# A helical minibinder for the Panacea domain of a SocA-like antitoxin

## The starting design and its footprint

The starting design was a 79-residue minibinder that laid two helices against a bacterial target, an antitoxin SocA-like Panacea domain-containing protein. All structures and effects on binding described here came from computation, not experiment.

Target sequence: MAVATLNSVADYLLCFAQEHGDVMTPLKLQKMVFYADAWYMALNDGEELIADRFEAWVHGPVARDLYIRFADYKWQPITGEIKCPEFTKDVTEHLDEIYKVFGGYSAYELEQMTHQEEPWLLARAGIPSDVPCRNDIDKDVTAKFYRGMMDA

Starting binder sequence: NGLSGGERKRLKKIARELIDEVHKAFRKARREKRKKLAEADKISSSSTRKEVRIAINLFFAYIAAVLEEIRDFLYSLLQ

Helix 2 supplied most of the interface. Its early stretch, binder K50 to L58, ran along target E19 to V23. Its middle crossed the target loop carrying W75, Q76 and P77, and its far end reached target V58, H59 and D130. On helix 1, binder H23 and F26 rested against target Y108, while binder R30 paired with target E109.

Each design made one swap in the reference, meaning the best design up to that point, and was compared with it. Swaps always name binder residues.

## Helix 2 along the target's loops

K50M replaced a lysine early in helix 2 that lay against target E19. Predicted binding was about the same, and the swap was not kept. The methionine leaned on target H20 instead, while binder R53 and N57 lost their polar links to target D22 and N57 came away from target V23. Those contacts appeared to be dispensable or compensated.

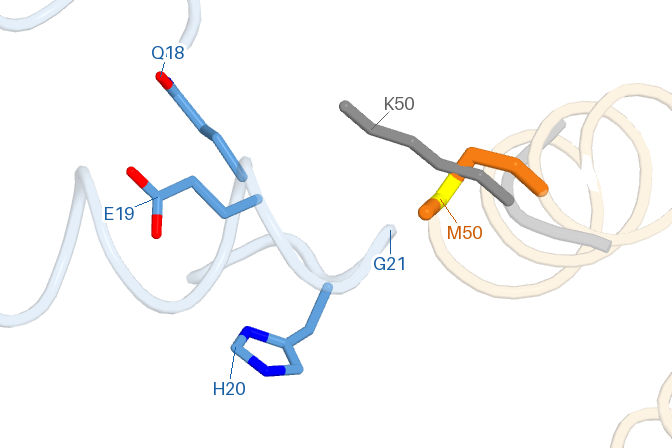
The K50M swap near target Q18, E19, H20 and G21, with the old side chain in gray, the new one in orange and target residues in blue. Dashes in these pictures mark polar contacts in a single prediction; the text goes by what most predictions agree on, which may be fewer bonds.

Y62R put arginine in place of a mid-helix tyrosine that covered target Q76 and P77. This too made little difference to predicted binding. The arginine only grazed Q76. Farther along, binder L78 met target D130, but binder R71 left target Y108 and binder D72 lost its hydrogen bond to target H59. The ring at position 62 seemed not to be essential.

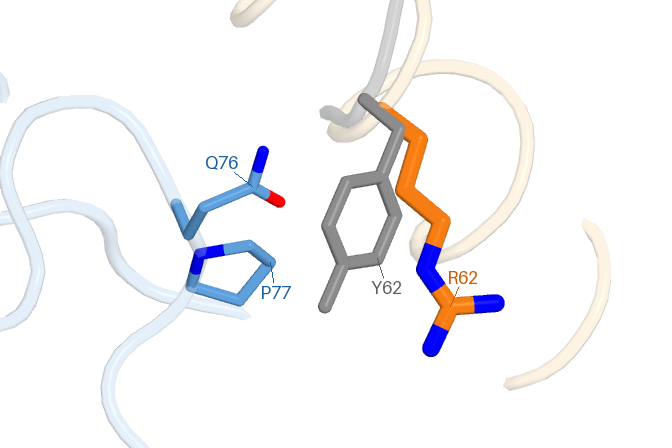
The Y62R swap beside target Q76 and P77.

R71L removed an arginine near the end of helix 2 that hydrogen-bonded to target H59, lay on Y108 and formed a salt bridge with E111. Predicted binding was essentially unchanged, so the arginine stayed. Leucine found no stable partner, and binder Q79 lost its hydrogen bond to the backbone of target D130. The arginine's contacts apparently brought little net benefit.

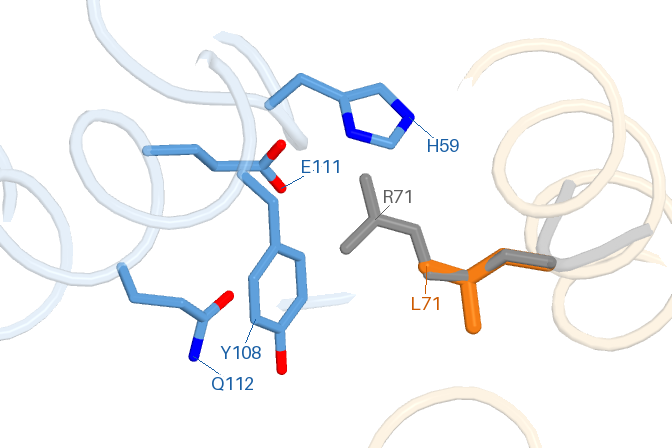
The R71L swap with target H59, Y108, E111 and Q112.

Y62M exchanged the ring over target Q76 and P77 for a flexible, nonpolar chain. The swap was predicted to impair binding and was dropped. The binder could not be placed reliably on the target, so there were no contacts to explain the loss.

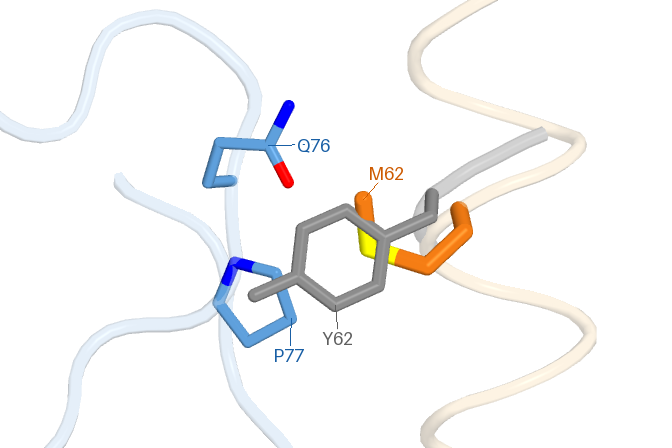
The Y62M swap next to target Q76 and P77.

R71S shortened the arginine that reached target H59, Y108 and E111 to a small polar residue. Predicted binding was weaker, and the modelled arrangement of the complex was uncertain. Since leucine had been tolerated, the cause may have been serine's small size or lower helix propensity rather than the missing charge.

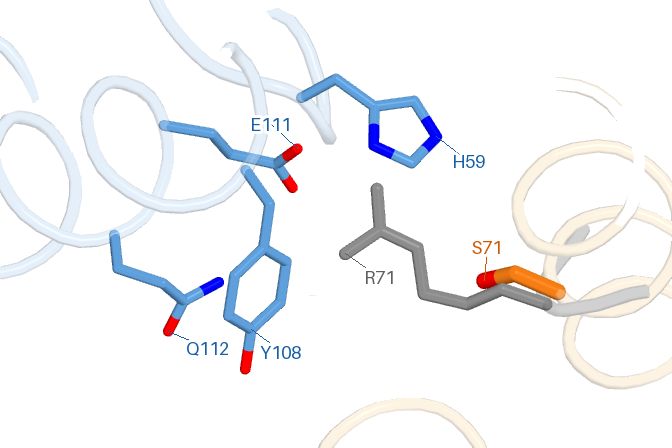
The R71S swap among target H59, Y108, E111 and Q112.

Y62L set a branched aliphatic side chain where the tyrosine had met target Q76 and P77. Binding was predicted to be much weaker. No dependable placement emerged, which left the structural cause unknown.

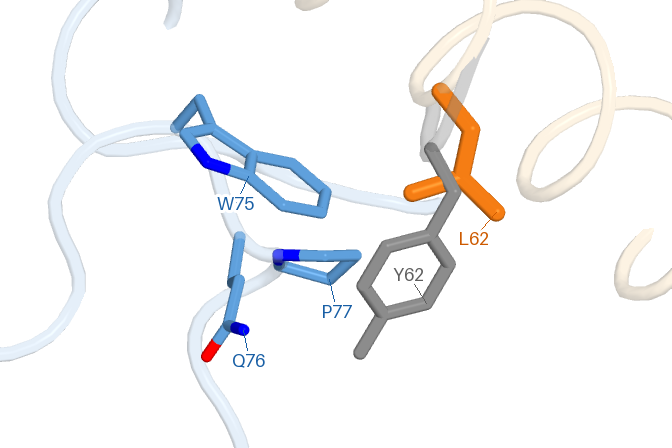
The Y62L swap with target W75, Q76 and P77.

Y62N traded the same tyrosine, on target Q76 and P77, for a short amide. Predicted binding held level, and the starting design remained the reference. Asparagine just brushed Q76 and binder L78 gained contact with target D130, while binder N57 lost its bond to target D22 and binder R71 left target Y108. With arginine and asparagine tolerated but methionine and leucine penalized, position 62 seemed to need a polar group more than bulk.

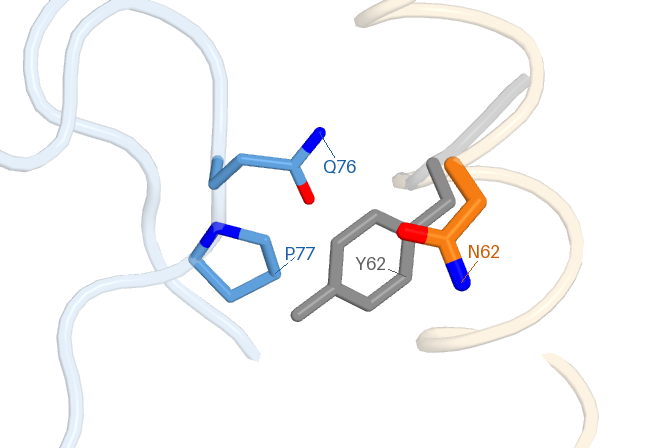
The Y62N swap alongside target Q76 and P77.

## Helix 2 around target W75, P77 and H59

E68Y replaced a glutamate that rested on target W75 and sat close to the like charge of target E111. The swap was predicted to improve binding, and this design became the reference. The tyrosine nestled against target L27, W75 and Y108, hydrogen-bonding to E111 and the Y108 backbone. Binder K50 also gained a bond to the backbone of target Q18, although binder N57 lost its bond to target D22 and binder R71 came off Y108. The likely benefit was an aromatic ring filling a largely hydrophobic site, together with relief of charge repulsion.

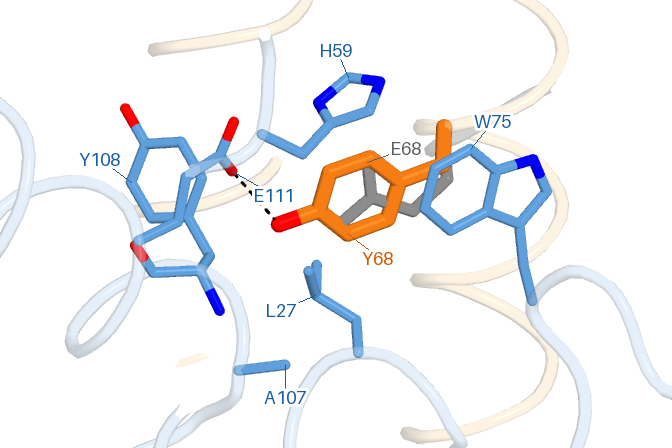
The E68Y swap amid target L27, H59, W75, A107, Y108 and E111.

A61N enlarged an alanine that sat against target P77. Predicted binding was weaker, so alanine was retained. The asparagine still touched P77, but neighboring binder Y62 no longer did, suggesting that a bigger, polar side chain disturbed a close fit around the proline.

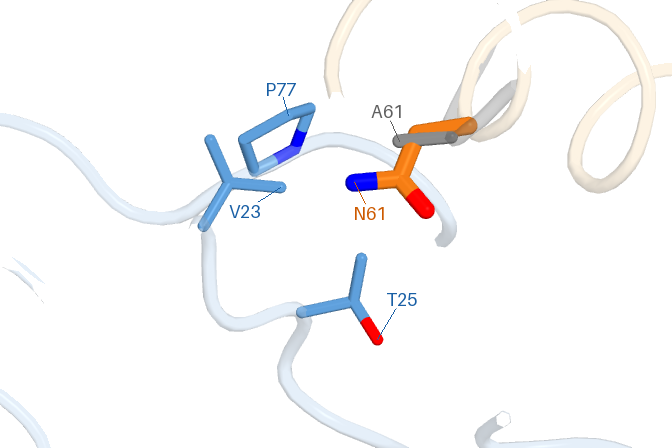
The A61N swap near target V23, T25 and P77.

E69S trimmed a glutamate that lay along target W75. There was no appreciable change in predicted binding, and the reference stood. Serine hardly reached the tryptophan, which implied that this contact contributed little.

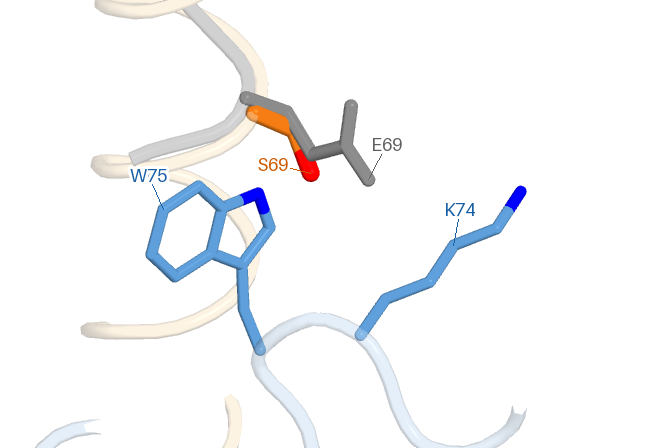
The E69S swap beside target K74 and W75.

R71L was tried again, now with binder Y68 present and the arginine bonded to target H59 and E111. Predicted binding was much stronger, and the swap joined E68Y in the reference. Leucine only skimmed H59, and binder Q79 gained a hydrogen bond to target D130, modest changes that did not account for so large an effect. Because the same swap had been neutral beside E68, its value depended on position 68, one helical turn away. Possibly the arginine had offset the glutamate's charge, then became costly to bury beside an aromatic ring.

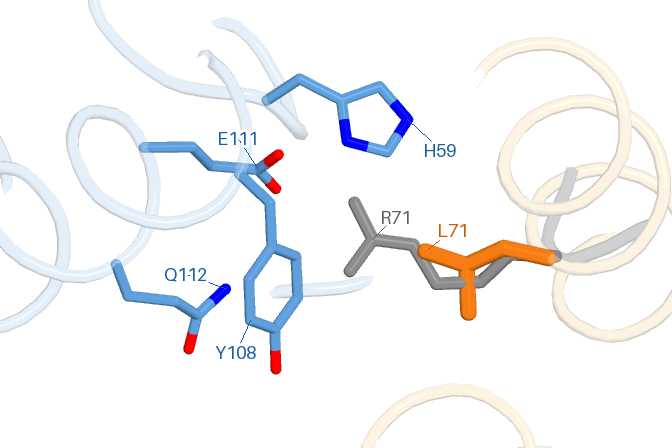
The R71L swap shown with target H59, Y108, E111 and Q112.

## Charged side chains near target E109 and K74

R30K altered the helix 1 arginine that lay against target E109 and formed a salt bridge with it. Predicted binding was comparable, and the swap was set aside. Lysine preserved both interactions, probably explaining the even result. Elsewhere, binder R53 lost its salt bridge to target D22, and the bond from binder Q79 moved to the backbone of target D130.

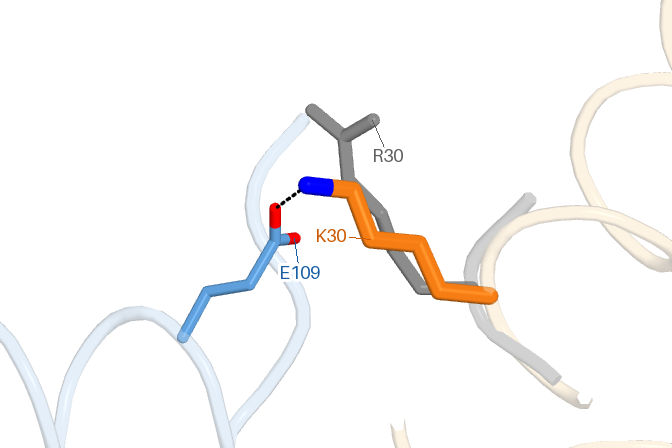
The R30K swap next to target E109.

R30D reversed the charge of that same partner of target E109. This was predicted to improve binding and was carried into the reference. The aspartate hydrogen-bonded to target S106 and still touched E109, despite their like charges. A short hydrogen-bond acceptor may have suited this spot better than a long, flexible cation, since exposed salt bridges often yield little net energy.

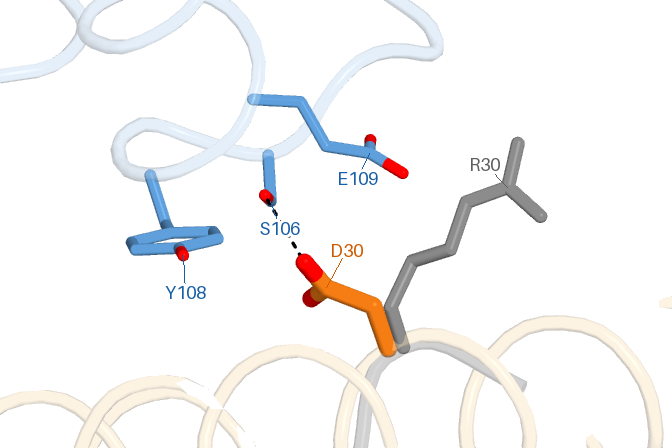
The R30D swap with target S106, Y108 and E109.

E69A removed the helix 2 glutamate, which in this reference contacted target K74 and W75 and formed a salt bridge with K74. The effect on predicted binding was negligible, and glutamate was kept. Alanine made only glancing contact with W75. As with serine, the result suggested that position 69 carried little of the interface.

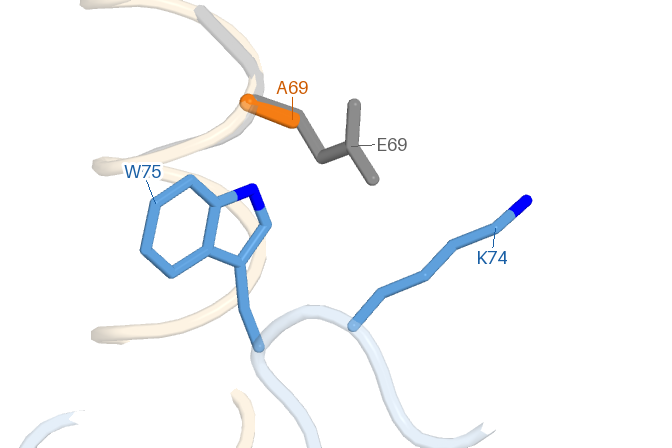
The E69A swap near target K74 and W75.

## Aromatic side chains around target Y108

F26V reduced the helix 1 phenylalanine resting on target Y108 to a small branched residue. Predicted binding stayed about level, leaving the reference as it was. Valine still touched Y108, binder R27 gained contact and a hydrogen bond with that tyrosine, and binder A65 met target Q76. These gains may have balanced the packing lost between binder D30 and target E109 and between binder Y68 and target Y108.

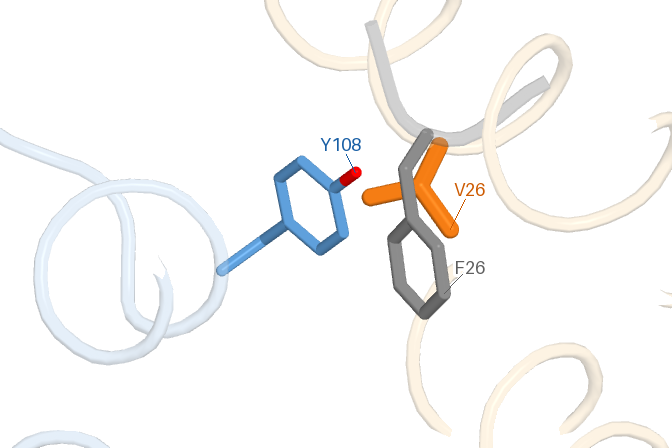
The F26V swap beside target Y108.

F26Y added a hydroxyl to the same ring on target Y108. It was predicted to impair binding and was not adopted. The new tyrosine and binder R27 both touched Y108, and binder L71 settled on target H59, but binder Y68 lost contact with Y108. The valine design had lost that contact without penalty, so the contacts alone did not explain the result. The hydroxyl may have been hard to accommodate.

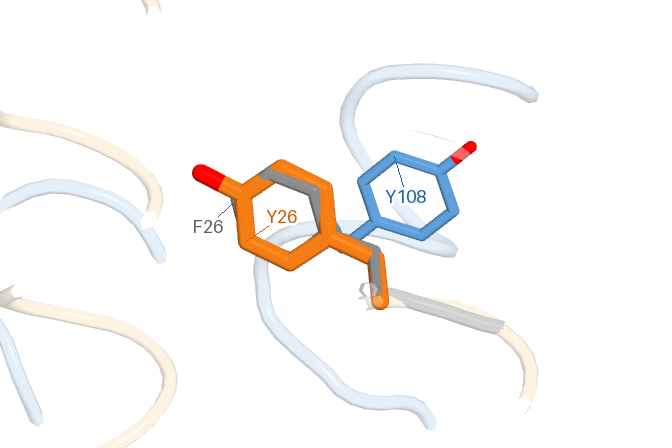
The F26Y swap next to target Y108.

Y68F took the hydroxyl off the helix 2 tyrosine, which lay among target L27, H59, W75 and Y108 and bonded to E111 and the Y108 backbone. Predicted binding was much the same, and tyrosine stayed. Phenylalanine kept the packing without the hydrogen bonds, suggesting that the ring mattered more than its hydroxyl.

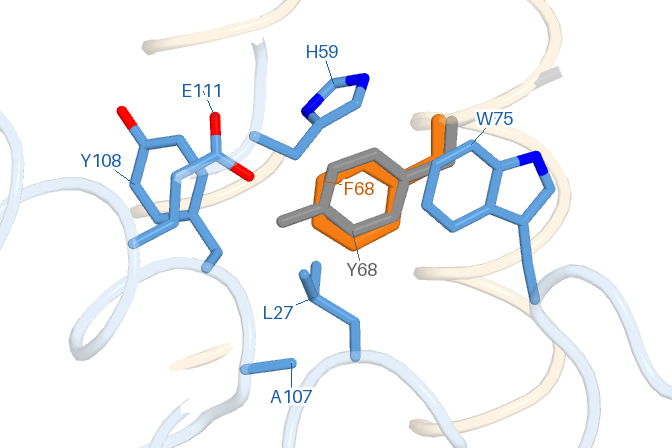
The Y68F swap amid target L27, H59, W75, A107, Y108 and E111.

## The interface as a whole

The best design was R30D/E68Y/R71L, whose predicted binding was much stronger than that of the starting design. Its interface was modelled with confidence and included a salt bridge from binder R34 to target E109.

Final binder sequence: NGLSGGERKRLKKIARELIDEVHKAFRKADREKRKKLAEADKISSSSTRKEVRIAINLFFAYIAAVLYEILDFLYSLLQ

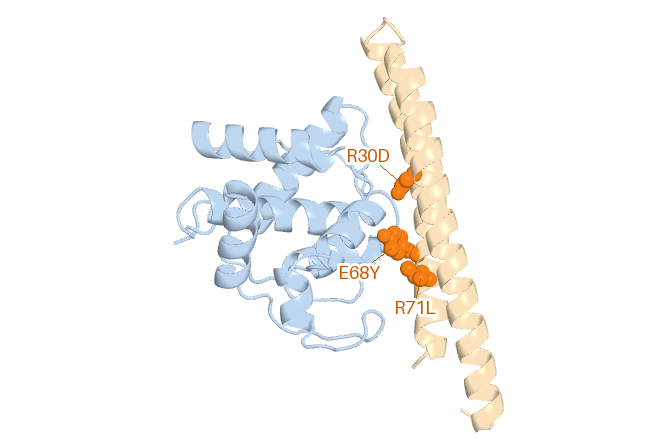
The final complex, with the target in pale blue, the binder in pale orange and the side chains of R30D/E68Y/R71L as orange spheres.

The predictions favored an aromatic ring at binder position 68, either tyrosine or phenylalanine, seated among target L27, H59, W75 and Y108. With tyrosine there, they strongly favored leucine over arginine at binder 71. At binder 30 they preferred aspartate, within reach of target S106, to either long positive side chain.

Around these positions, they favored alanine over asparagine at binder 61 against target P77, a side chain with a polar group at 62, and phenylalanine or valine at 26 against target Y108. Binder positions 50 and 69 tolerated the swaps tried. The choices to avoid, as predicted, were glutamate at 68, serine at 71, asparagine at 61, tyrosine at 26, and methionine or especially leucine at 62.